User: The target is the ATP synthase epsilon chain from Aquifex aeolicus. Its sequence: MIQVEIVSPQGMVYSGEVESVNVPTVEGEVGILENHMYLMTLLKPGLVYFNGDDKNGIAVTYGVLDVTPQKVLILAEEAYEVGKLPPASKLKEEFEEAVKKMATAQTMEELKEWEKEAEKARTLLELVEKYR

The starting design, a 79-residue minibinder: SPPKLSEPAQQELREMAERKIASAAVKLREVAELEIIVARGGEDGEAAARRIEELKNQLEEDLARFRNRVLEFKEEARQ

Computed backbone of the complex, before any changes:
Amino acid sequence: MIQVEIVSPQGMVYSGEVESVNVPTVEGEVGILENHMYLMTLLKPGLVYFNGDDKNGIAVTYGVLDVTPQKVLILAEEAYEVGKLPPASKLKEEFEEAVKKMATAQTMEELKEWEKEAEKARTLLELVEKYR
Amino acid sequence: SPPKLSEPAQQELREMAERKIASAAVKLREVAELEIIVARGGEDGEAAARRIEELKNQLEEDLARFRNRVLEFKEEARQ
């Protein structure tokens, strides 16, 4: 068993012991079991899920994954139980606004920031629709 | 199911999480940039590798305190 905590500025979203956890990272999805080597990396928007159950879990946005042999800490800018995701209409509005802002971006830095916002909104919207 | 924290503990955790996400993300982005330089090799690659080790050590120290504080909140919620 490995101890998992998922924390965001909204509070502690998950705390428990599991056999495995899968985490969306900038280097791809990472599967973690007990005695995993140390790993620190950035999150991408997606689902954190446990024990191979990819139909339940915690939706996360951008943030940090910190792994030790005994513990997994996930620090996310936003994290939601899948039943508590924002309304699809709000996420769709955020996605459309981000895409619009990408089309009018004047610098590469601005474009990349709106691309991140679009990916976040799209991913959360896909999760909301999947867990209907 | 997460333990329910008191309001002061929730506020402290929120503030810590914001600060730690921001700080760690900056360092991890620097590590990713340095890894490109390491791949090129040479004296610059060796210097980049040493800087990566320094950043990873700093990250571990920063996050160890945060992990311990999260455990303390969890134990307080159980009482």

What is the site like?

Reply: It is mostly beta strand, with nonpolar target residues such as V7, M40 and L75, acidic ones such as E5 and D66, and a loop carrying P9 and Q10. The starting binder has no reliable predicted placement on the target. All structures and outcomes here are computed, not measured.

User: What do L63A and R67V, in the binder's second helix, do?

Reply: The prediction stays equally poor. Both side chains shrink, but this variant also lacks a dependable pose, so there are no contacts to compare. The start remains the parent, the best design so far.

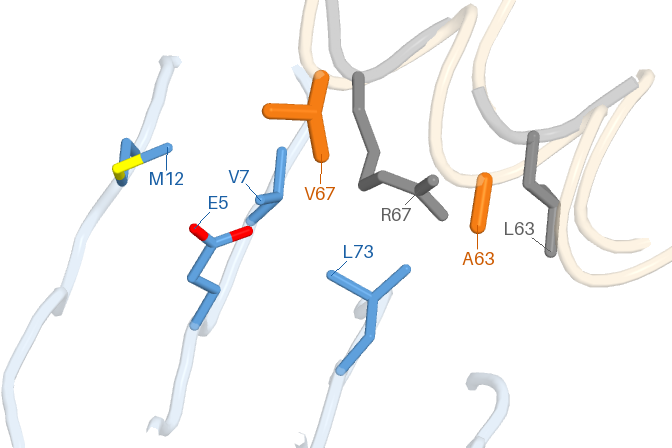
R67V and L63A near target E5, V7, M12 and L73, with the old binder overlaid on the new pose, old side chains gray, new ones orange and target residues blue. Each close-up shows one of several predicted models, with close polar atoms joined by dashes; the text goes by what most predictions agree on, which may be fewer bonds.

User: And E18L in the first helix with E60Q in the second?

Reply: Again there is no predicted change. Removing these two negative charges leaves the binder's placement unresolved, and neither mutation is kept.

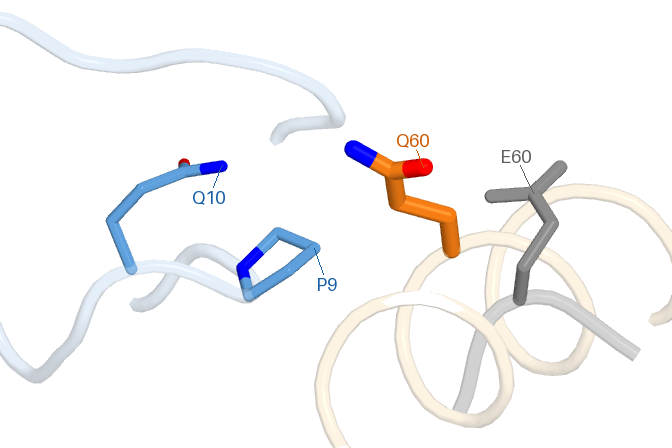
E60Q with target P9 and Q10, the old binder overlaid on the new pose.

User: What about A17L in the first helix with E60R?

Reply: A large predicted gain makes this the new parent. The binder now has a defined pose, with its L17 against target P9, L75, A76 and E77. Its R60 lies along target Y38 and M40 and forms a salt bridge with D66. Leucine plausibly fills space that alanine cannot, while arginine complements an acid that glutamate would repel. Neither mutation is tested alone, so the credit belongs to the pair.

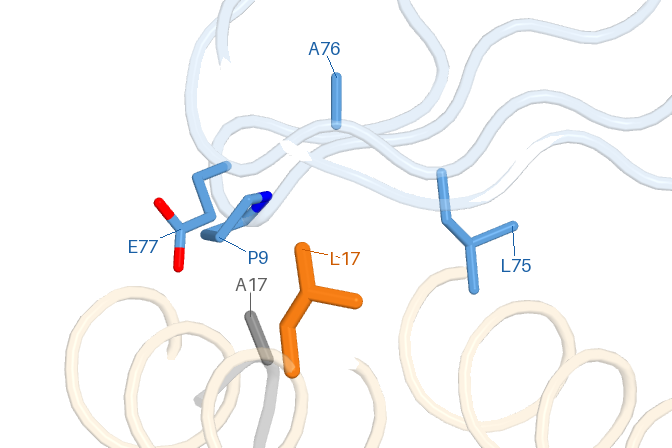
A17L among target P9, L75, A76 and E77, the old binder overlaid on the new pose.

User: How does L28V, in the first helix, fare with R67W?

Reply: It gives a large predicted loss and is dropped. In the parent, binder L28 rests on target M40, T41 and L42, while binder R67 touches target L73 and pairs with E5. With the shorter valine and bulky tryptophan, the pose becomes uncertain, and either could be responsible.

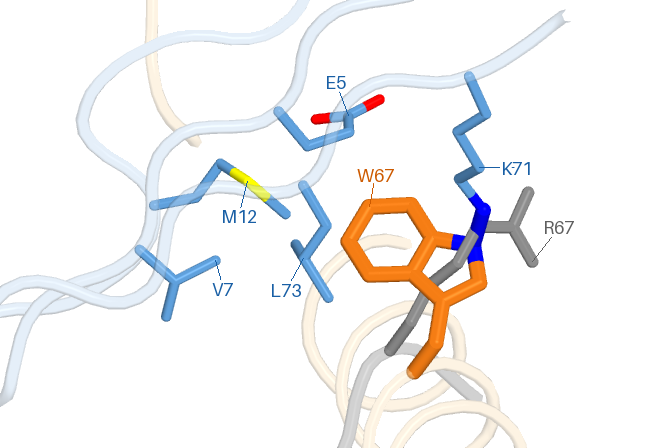
R67W near target E5, K71 and L73, the old binder overlaid on the new pose.

User: What happens with N57D and L63A, both in the second helix?

Reply: They bring a predicted gain, and both join the parent. Binder position 57 has no lasting target contact before or after. Binder L63 presses against target V64, D66 and L75, whereas A63 only grazes D66, L73 and L75. Binder R60 now packs against target D66 and leaves M40. Alanine may make room for that charged pair, though its effect is not isolated.

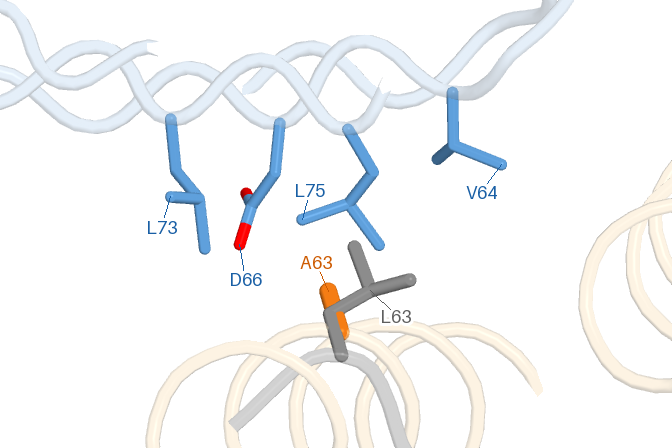
L63A beside target V64, D66, L73 and L75.

User: And A63K with V70N, on that same helix?

Reply: The predicted loss is large, so the parent stands. Binder A63 sits lightly on the strands and V70 meets target G11, but the variant cannot be placed reliably. A long charged side chain may crowd the first spot, and a polar amide may suit the second poorly.

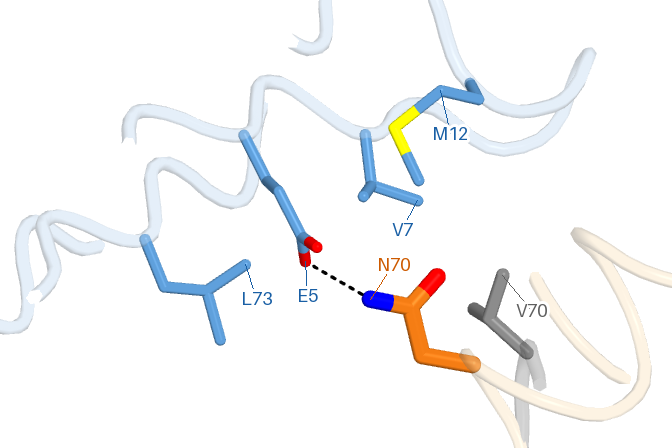
V70N near target E5, V7, M12 and L73, the old binder overlaid on the new pose.

User: What if L28V comes with V70Y?

Reply: That is a large predicted loss, and neither is kept. Binder Y70 reaches beyond target G11 to V7 and M12, hydrogen bonding to the M12 backbone. However, binder V28 gives up target T41 and L42 and scarcely reaches M40. Both variants containing L28V fare badly, suggesting valine is too short, though each carries another mutation.

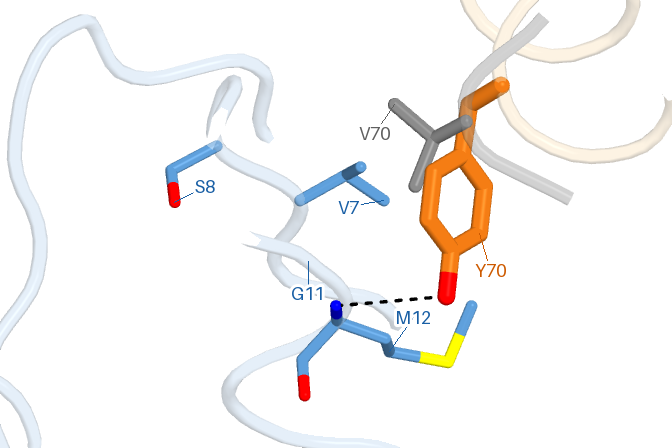
V70Y with target V7, S8, G11 and M12.

User: How about L13T in the first helix and E75R in the second?

Reply: A large predicted loss rules them out. Binder T13 keeps leucine's contact with target P9 and adds a hydrogen bond to its backbone, while position 75 stays off the interface. Elsewhere, binder L5, L28 and F66 lose packing against target Q10, M40 and S8, respectively. New hydrogen bonding may not repay that lost packing.

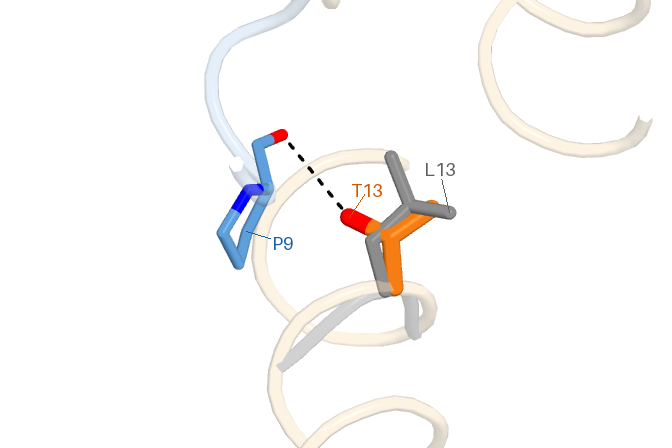
L13T beside target P9.

User: What do L59I and K74E do in the second helix?

Reply: Together they yield a predicted gain and are carried forward. Binder I59 sits on target M40, as leucine does. Binder K74 only brushes target M12, whereas E74 hydrogen bonds to its backbone, as a carboxylate can with an amide NH. Binder K56 and R60 also close onto target M40, with R60 leaving Y38. Either the bond or the repacking could explain the gain.

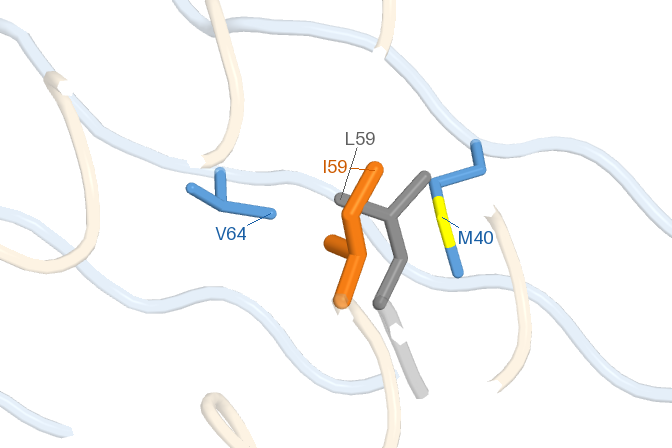
L59I with target M40 and V64.

User: And G41D, in the binder's connecting loop, with I59T?

Reply: This variant shows a predicted loss and is set aside. Binder position 41 makes no stable target contact either way. Binder T59 still meets target M40, but binder K56 no longer does. Threonine may be too small and polar a partner for methionine, or the loop may need glycine's flexibility.

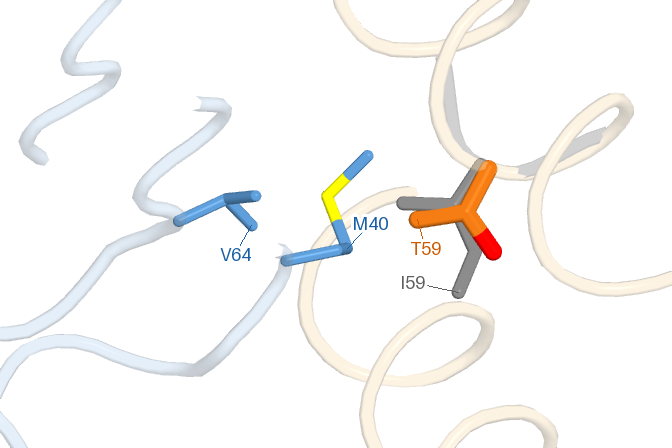
I59T with target M40 and V64.

User: What comes of E18A with R67V?

Reply: The prediction is about level, so the parent stays. Binder position 18 skims target E77 with either residue. Binder V67 keeps contact with target L73, shedding both the salt bridge to E5 and the like-charge approach to K71. Those two effects may offset each other.

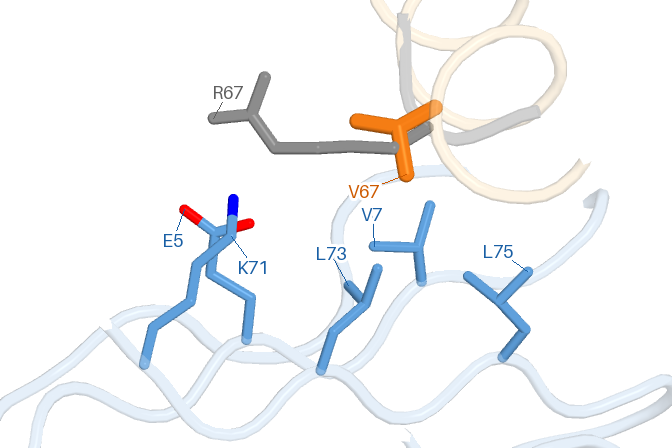
R67V near target E5, K71 and L73.

User: How do L5F, near the binder's N terminus, and F66Y, in the second helix, compare?

Reply: They are roughly neutral in the prediction and are not adopted. Binder F5 extends leucine's contact with target Q10 to P9 and G11. Binder Y66 holds target V7 and L75 but loses S8 and P9. One ring may recover what the other gives up.

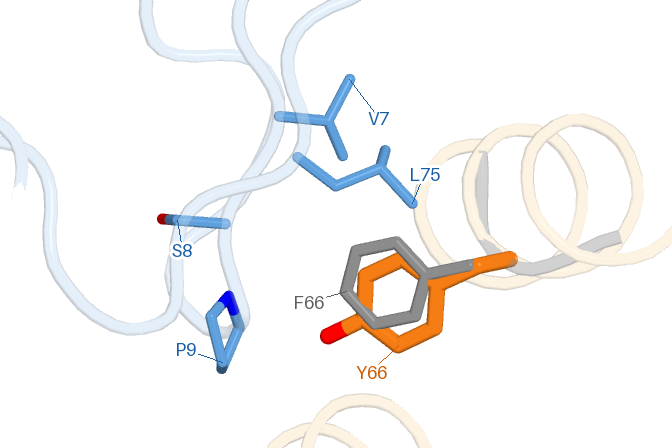
F66Y with target V7, S8, P9 and L75.

User: What about L17M and L28H?

Reply: The result is a predicted loss, so both leucines stay. Binder M17 touches the same target residues as L17. Binder H28 keeps target T41 and L42 and hydrogen bonds to E27 and T41, but leaves M40. As with valine, this hints that position 28 needs leucine's nonpolar reach, although M17 may contribute.

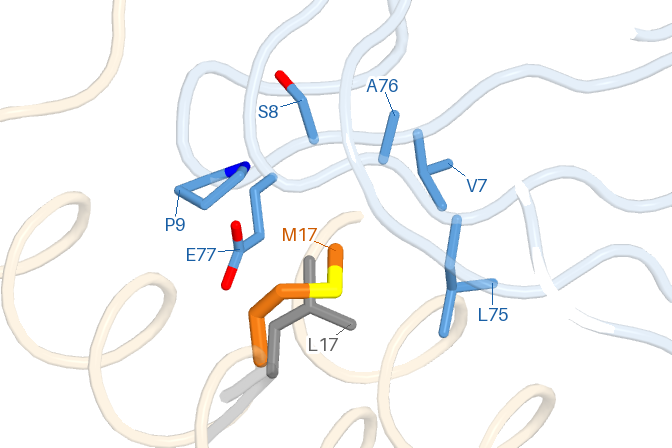
L17M among target P9, L75, A76 and E77.

User: And the neighboring mutations L13W and R14M?

Reply: They produce a large predicted loss and are discarded. Binder L13 sits against target P9, which W13 hardly reaches despite its size. Binder M14 retains arginine's contact with target P9 and adds E77. Meanwhile, binder L5 and Q10 lose target Q10, and binder E18 nears the like-charged target E77. Tryptophan may fit poorly and shift the helix.

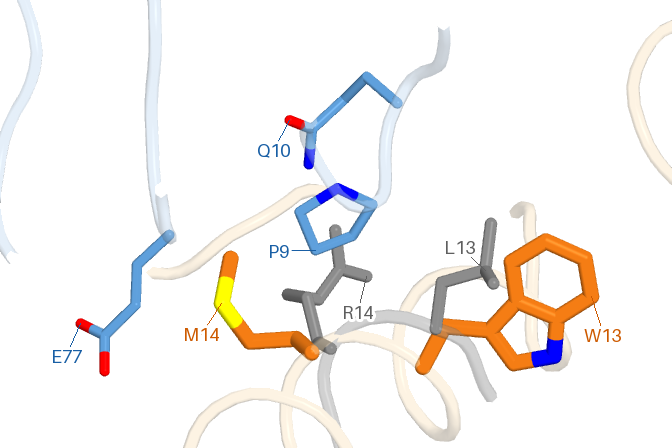
L13W and R14M near target P9, Q10 and E77.

User: Which design ranks best overall?

Reply: The one carrying A17L, N57D, L59I, E60R, L63A and K74E, a large predicted gain over the start with a confidently modelled interface: SPPKLSEPAQQELREMLERKIASAAVKLREVAELEIIVARGGEDGEAAARRIEELKDQIREDAARFRNRVLEFEEEARQ

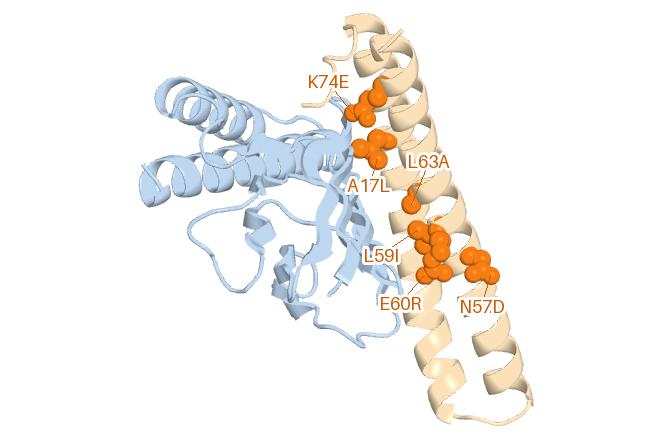
The whole final complex, with the target pale blue, the binder pale orange and side chains that differ from the start as orange spheres.

User: So what does this target want from a binder?

Reply: The predictions favor well-fitted nonpolar side chains: binder L13 on target P9, binder L17 and F66 around target P9 and L75, binder L28 and I59 on target M40, and binder V70 on target V7 and G11. They also favor binder R60 pairing with target D66, a small residue at binder position 63, and binder E74 reaching the target M12 backbone. The salt bridge from binder R67 appears dispensable.

They disfavor variants with shorter or polar residues at binder positions 28 and 59, threonine or tryptophan at 13, or lysine at 63 alongside asparagine at 70. Extra hydrogen bonds do not rescue variants that lose the packing of binder position 28 on target M40. Because the mutations all come in pairs, each single-position preference remains an inference.